The binder covers a largely helical surface of an SCP2 domain-containing protein from Haloarcula, where leucine, methionine and phenylalanine side chains lie alongside polar and charged ones. It is a 67-residue minibinder, with an opening loop followed by two helices.

Target sequence: MTVTLPTDADDWAAAWRDRINERAAFADSADDFTAVFCFEIRADDAYTGEPIQFVVVIKDGVCTAAGTVADPEYDFAFRGPYSEWVTMLQGDLDISAAAMDGTFDVEGDTMRLLRRQDTIAEMVAAAQNVDTEFEY

Starting binder: QNAYDNPPAVAALVAIMLIILRKAYADVRREAAEARRRGEDVREQEEQFEETRRIGESAERAARANQ

The two are predicted to dock like this:
């Protein structure tokens, strides 16, 4: 089922949860990992609406909750403009590398994130596997 | 099957890991500057910076090996 970003961000987060939980490699890499991730889609030239925040909750190798939240509590945050999120979800490395100097913000214990490359890789693959329609 | 079998996922992963690494590097530099203003020994910050570097280089090697 196709889900629309940024309008259906709550449904998109839920679809992402489902794709994460379908990946055995995620469960294996994250079986001792618990964290709340926050993601913010910011306005840019293409998307002129209000910023949208959603969370994904990981607990011992399972994504247990996902959805939009107005004032989240989280362990990590990734914040960037809508068009850069689209580039990342489409796997367009050349454009993404050129555009990423200073456009994304990361919050949280970066040493934990650097040590979790495999977990992050599985989350990314899952996100790219959401059947997404990009509005803008 | 895992994410490393998927080239578009590896491309995005490389970008994300570089973003995280840049943040970690900036935080270590800021902490060292703050410690110097307080007269603290910055040796601990230098060790943290080198550990961050080692982790980042290892992650990049792993990502390239899957391309």
């Amino acid at each position: 089922m196709t889900v629309t970003l940024p309008t259906d961000a709550d449904d998109w987060a839920a679809a992402w949860r489902d794709r994460i939980n379908e990946r055995a490699a995620f469960a294996d890499s994250a079986d001792d990992f618990t964290a709340v991730f926050c993601f913010e889609i910011r306005a840019d030239d293409a998307y002129t609406g209000e910023p949208i925040q959603f969370v994904v909750v990981i607990k011992d190798g399972v994504c247990t909750a996902a959805g939009t939240v107005a004032d989240p509590e989280y362990d990590f945050a990734f914040r960037g403009p809508y068009s850069e999120w689209v580039t990342m979800l489409q796997g367009d490395l050349d454009i993404s590398a050129a555009a990423m100097d200073g456009t994304f913000d990361v919050e949280g214990d970066t040493m934990r994130l650097l040590r979790r490359q495999d977990t992050i890789a599985e989350m990314v693959a899952a996100a790219q596997n959401v059947d997404t329609e990009f509005e803008y | 099957q895992n994410a490393y079998d998927n080239p578009p996922a590896v491309a995005a992963l490389v970008a994300i890991m570089l973003i995280i690494l840049r943040k970690a590097y900036a935080d270590v530099r800021r902490e060292a500057a703050e410690a110097r203003r307080r007269g603290e020994d910055v040796r601990e910050q230098e060790e943290q910076f080198e550990e961050t570097r080692r982790i980042g280089e290892s992650a990049e090697r792993a990502a390239r090996a899957n391309q």

All structures and binding effects described here are computed predictions rather than measurements. Each trial makes one substitution in the parent, meaning the best binder so far.

Problem: Leu18, in the binder's first helix, has no steady target contact. Should we expect L18F to leave binding intact, or change it?

Solution: Leave it intact, the prediction says, and the parent stays. Phe18 rests against target Ala99, but this small contact seems to add little.

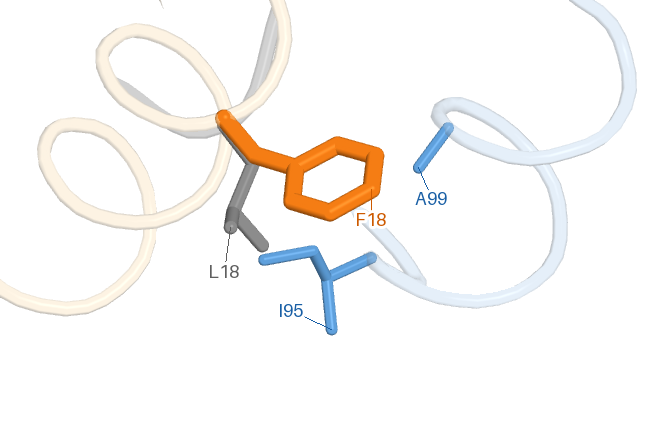
L18F, with the old side chain in gray, the new one in orange, and target Ile95 and Ala99 in blue. Dashes in these pictures mark polar contacts in a single prediction; the text follows the consensus of the predictions, so the two can differ.

Problem: Ala59, in the binder's second helix, also lacks a steady contact. Is the A59V variant a weaker or stronger partner for the target?

Solution: Stronger, by prediction, and it becomes the parent. Val59 only grazes target Gln117. It may fill a little space at the interface edge, though so light a contact hardly explains the gain.

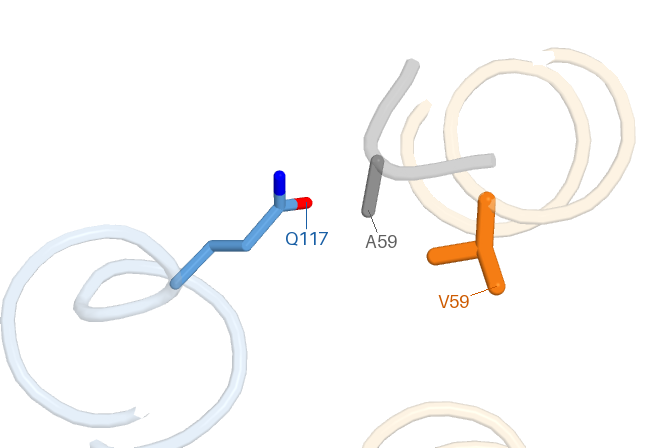
A59V beside target Gln117.

Problem: Binder Ala15, in the first helix, brushes target Leu93. Is A15I deleterious to binding?

Solution: No, it is predicted to be neutral, so alanine stays. Ile15 lies against target Ile95, perhaps just exchanging one hydrophobic neighbor for another.

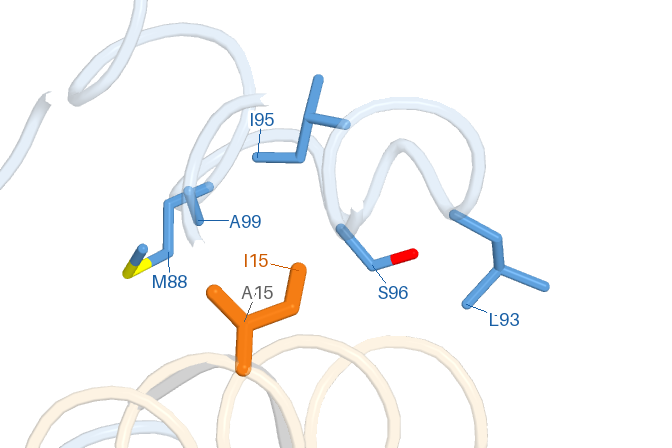
A15I with target Met88, Leu93, Ile95 and Ala99.

Problem: Ala3, in the binder's opening loop, nestles against target Ala121 and Glu122 and makes a backbone hydrogen bond to the latter. Does A3G raise, lower or preserve binding?

Solution: It lowers predicted binding sharply and is dropped. Gly3 keeps the hydrogen bond but loses the packing, and binder Lys23 leaves target Val106. The missing methyl group and a floppier loop are plausible causes.

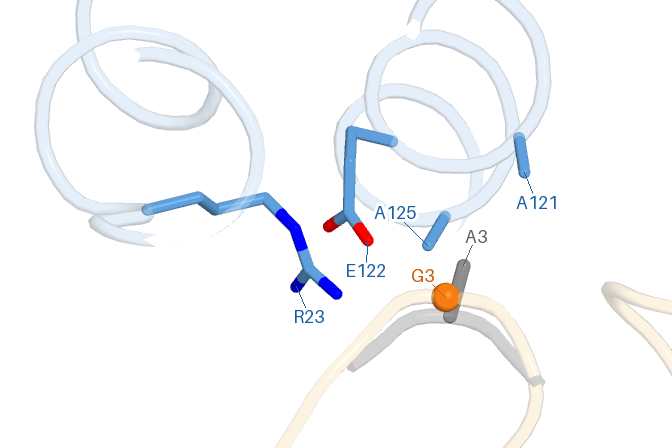
A3G with target Arg23, Ala121, Glu122 and Ala125.

Problem: Next door, binder Asn2 skims target Arg23, Ala25 and Glu122. Should we expect N2S to change binding?

Solution: No, modelled binding is left intact and the parent stands. Ser2 still skims Arg23 and Glu122, suggesting that neither polar side chain contributes much.

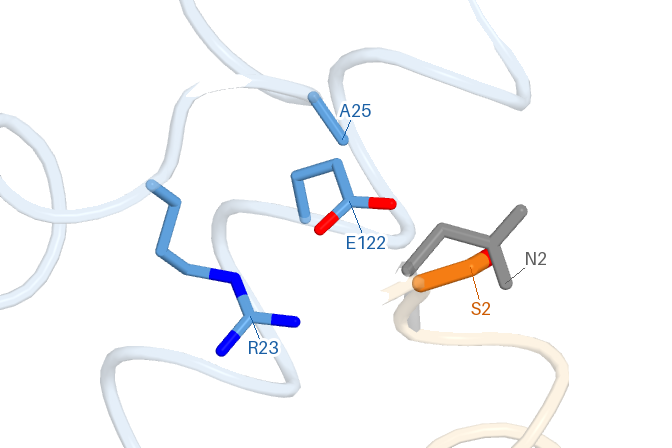
N2S near target Arg23, Ala25 and Glu122.

Problem: Ala9, early in the binder's first helix, sits against target Ala125, with a backbone hydrogen bond to Gln128. Does A9R make a weaker or stronger partner?

Solution: A far weaker one in the model, so it is discarded. Arg9 keeps the Ala125 contact and hydrogen-bonds to target Asn129, but approaches the target's positive Arg23. Binder Tyr4 also loses its hydrogen bond to target Gln117. Bulk and charge repulsion may both contribute.

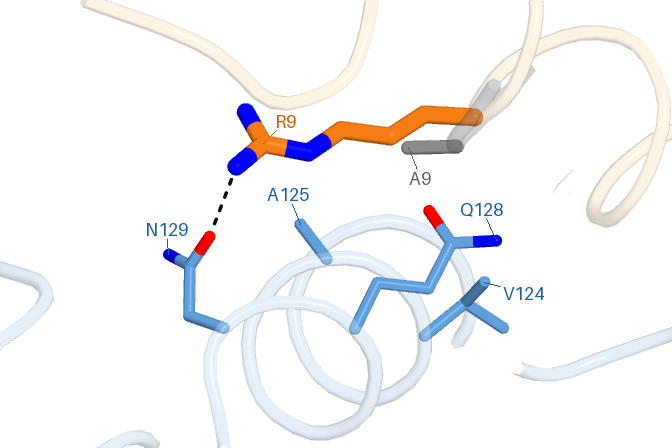
A9R with target Val124, Ala125, Gln128 and Asn129.

Problem: One turn along, binder Ala12 lightly touches target Met88, Leu93, Val124 and Gln128. Is A12E deleterious to binding?

Solution: Yes, the predicted loss is large, and alanine stays. Glu12 presses against target Met88, Gly91 and Leu93 and hydrogen-bonds to the backbone of Asp92 and Leu93, but binder Ala3 loses its hold. Fitting a longer, charged side chain into these mostly nonpolar surroundings may dislodge the loop.

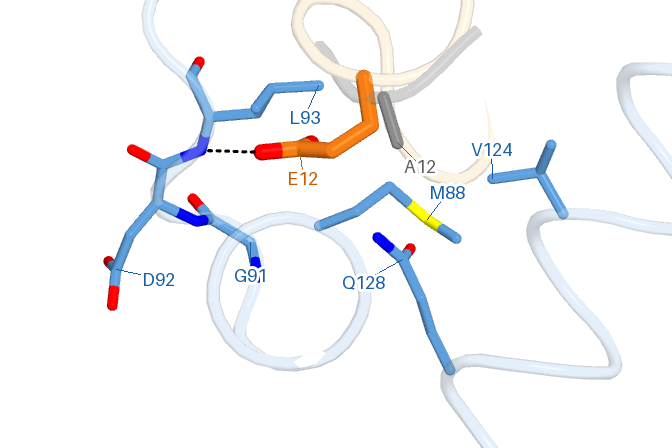
A12E with target Met88, Gly91, Asp92 and Leu93.

Problem: Back in the loop, binder Ala3 contacts target Ala121 and Glu122. Does A3L raise, lower or preserve binding?

Solution: It greatly lowers computed binding and is set aside. Leu3 retains only the Ala121 contact, while binder Tyr4 loses its hydrogen bond to target Gln117 and its packing against Asp118 and Ala121. With glycine also faring badly, the site appears sized for a methyl group.

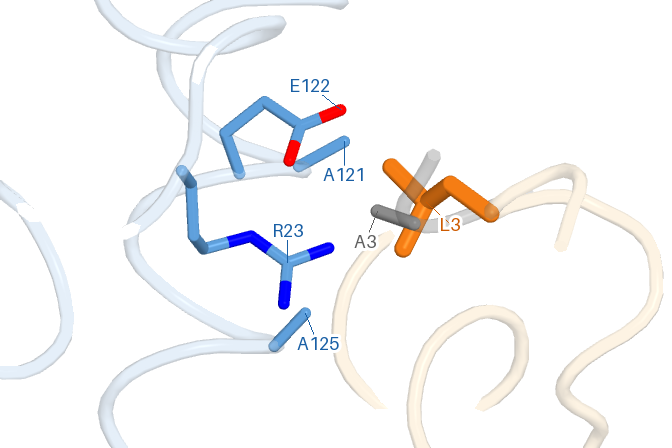
A3L with target Arg23, Ala121, Glu122 and Ala125.

Problem: Binder Ala12 has only glancing contacts with target Met88, Leu93, Val124 and Gln128. Should we expect A12W to leave binding intact, or change it?

Solution: Change it, much for the worse in the prediction, so the parent remains. Trp12 meets target Met88, Leu89, Leu93, Val124 and Ala127, yet binder Pro8 loses its backbone hydrogen bond to target Gln128. Charged and aromatic replacements both suffer here, which points to size as the shared problem.

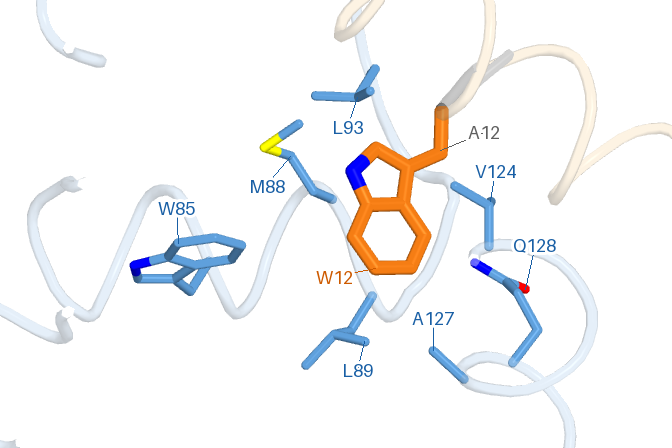
A12W among target Met88, Leu89, Leu93, Val124 and Ala127.

Problem: Thr52, in the binder's second helix, just reaches target Met111 and Leu114. Is the T52I variant a weaker or stronger partner?

Solution: Stronger, the model suggests, and T52I joins A59V in the parent. Ile52 settles against target Met111, as does binder Gln48. Binder Glu51 gains packing with target Arg115, and binder Ser58 hydrogen-bonds to target Gln117, although binder Lys23 leaves target Val106. A nonpolar side chain probably suits the methionine better than a hydroxyl does, helping to seat this helix.

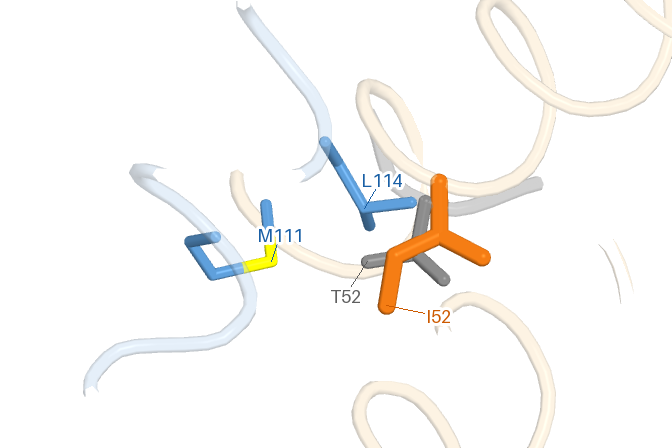
T52I with target Met111 and Leu114.

Problem: In this new parent, Asn2 still brushes target Arg23, Ala25 and Glu122. Is N2S deleterious here?

Solution: No, it is again neutral in the prediction and is not kept. Ser2 makes faint contact with Arg23 and Glu122, consistent with a peripheral role.

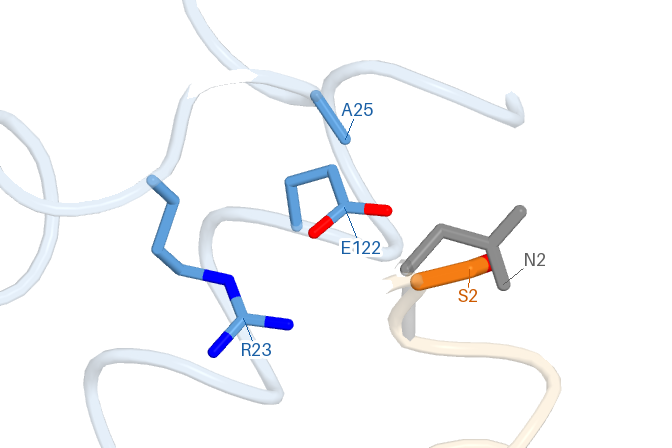
N2S beside target Arg23, Ala25 and Glu122.

Problem: Ile55, in the binder's second helix, leans on target Leu114. Does I55W raise, lower or preserve binding?

Solution: It preserves predicted binding, leaving the parent unchanged. Trp55 spans target Leu114, Arg115 and Gln117. Meanwhile, contacts with target Val106 and Thr110 pass from binder Ile20 to Ile19 and Ala24, and binder Leu21 leaves target Leu114. The gains and losses may cancel.

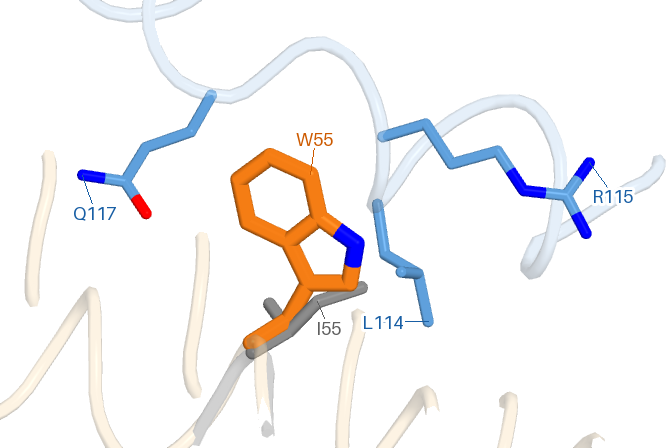
I55W with target Leu114, Arg115 and Gln117.

Problem: Ile20, in the binder's first helix, is surrounded by target Phe78, Val106, Thr110, Leu113 and Leu114. Should we expect I20L to change binding?

Solution: No, computed binding holds steady, and isoleucine stays. Leu20 touches the same residues, with some contacts gained and lost elsewhere. This hydrophobic patch seems to accept either branching pattern.

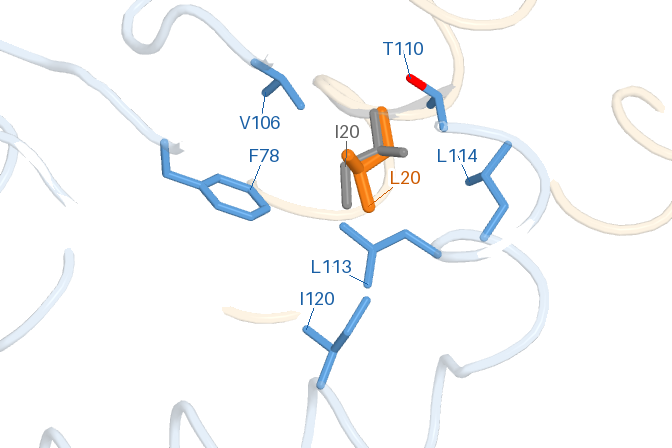
I20L among target Phe78, Val106, Thr110, Leu113 and Leu114.

Problem: A turn earlier, binder Met17 lies across target Leu114 and Gln117. Does M17W make a weaker or stronger partner?

Solution: A much weaker one, as modelled, and it is dropped. Trp17 keeps Gln117 but loses Leu114, while binder Tyr4 loses its hydrogen bond to Gln117 and binder Leu13 its packing there. A rigid ring probably cannot fit where flexible methionine does.

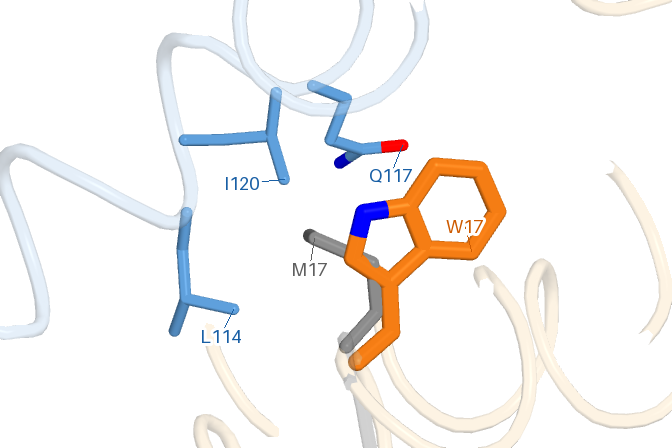
M17W with target Leu114, Gln117 and Ile120.

Problem: Binder Ala9 rests on target Ala125, with its backbone hydrogen bond to Gln128. Is A9W deleterious to binding?

Solution: Yes, severely so in the prediction, and the parent stands. Trp9 keeps the bond and covers target Val124, Ala125 and Gln128, but binder Ala3 loses both its packing and its hydrogen bond. As with arginine, bulk here appears to disturb the opening loop.

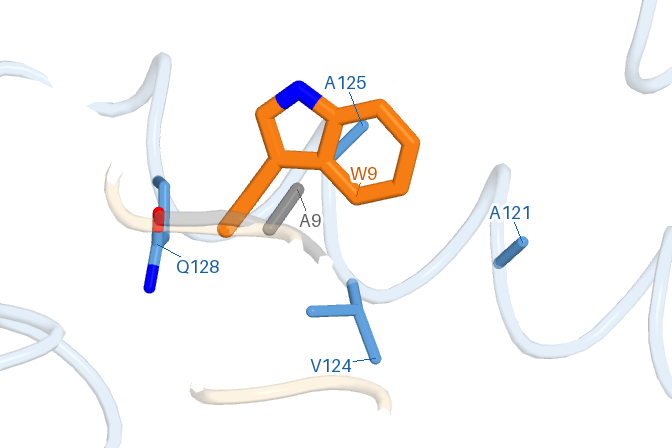
A9W with target Ala121, Val124, Ala125 and Gln128.

Problem: Ala11, in the binder's first helix, sits against target Leu93. Does A11G raise, lower or preserve binding?

Solution: It preserves modelled binding and is not carried forward. Gly11 hardly reaches Leu93, but binder Ala15 takes up that contact and binder Leu18 meets target Ile95 and Ala98, which may compensate.

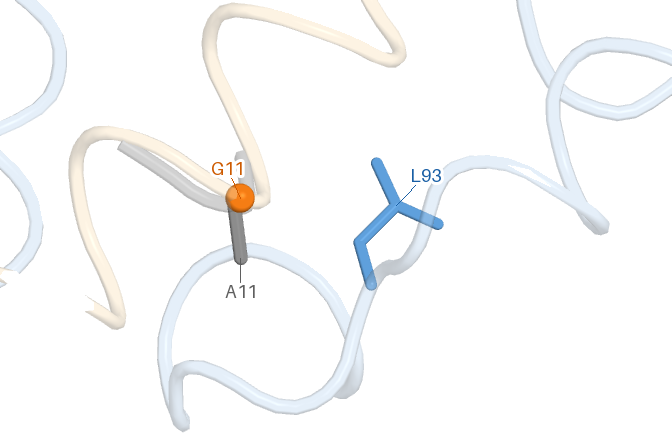
A11G beside target Leu93.

Problem: Binder Ile55 contacts target Leu114 from the second helix. Should we expect I55Y to leave binding intact, or change it?

Solution: Leave it intact, by prediction, so isoleucine remains. Tyr55 lies against target Leu114 and Arg115, while binder Glu51 loses its packing with Arg115 and binder Arg22 its salt bridge to target Asp101. Like tryptophan, tyrosine seems to trade contacts without net benefit.

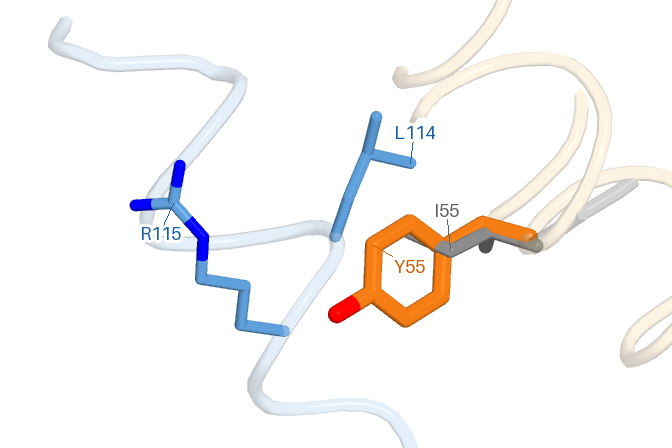
I55Y with target Leu114 and Arg115.

The best design overall carries A59V and T52I, and is predicted to bind far better than the starting one.

Final binder: QNAYDNPPAVAALVAIMLIILRKAYADVRREAAEARRRGEDVREQEEQFEEIRRIGESVERAARANQ

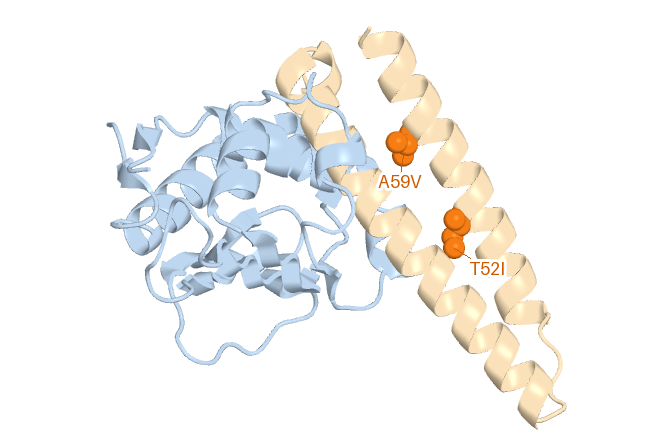
The final complex, with the target in pale blue, the binder in pale orange, and the A59V and T52I side chains as orange spheres.

Against this target, the predictions favor a hydrophobic first helix with a closely fitted loop ahead of it. Binder Leu13, Ile16, Met17, Ile19 and Ile20 cover a surface that includes target Met88, Phe104, Leu114 and Ile120. Position 20 accepts isoleucine or leucine, while position 17 prefers methionine to tryptophan. Binder Tyr4 adds hydrogen bonds to target Gln117 and Asp118, and binder Arg22 and Glu51 form salt bridges with target Asp101 and Arg115, respectively.

On the binder's second helix, the predictions favor branched nonpolar side chains: isoleucine at 52, against target Met111, and valine at 59. Positions 2, 11, 15, 18 and 55 tolerate the replacements tried without benefiting from them.

Alanine is preferred at binder positions 3, 9 and 12. The changes to avoid are glycine at 3 and bulky or charged side chains at these close-fitting sites, where a larger residue, whatever contacts it adds, is predicted to cost the binder hydrogen bonds in and beside its opening loop.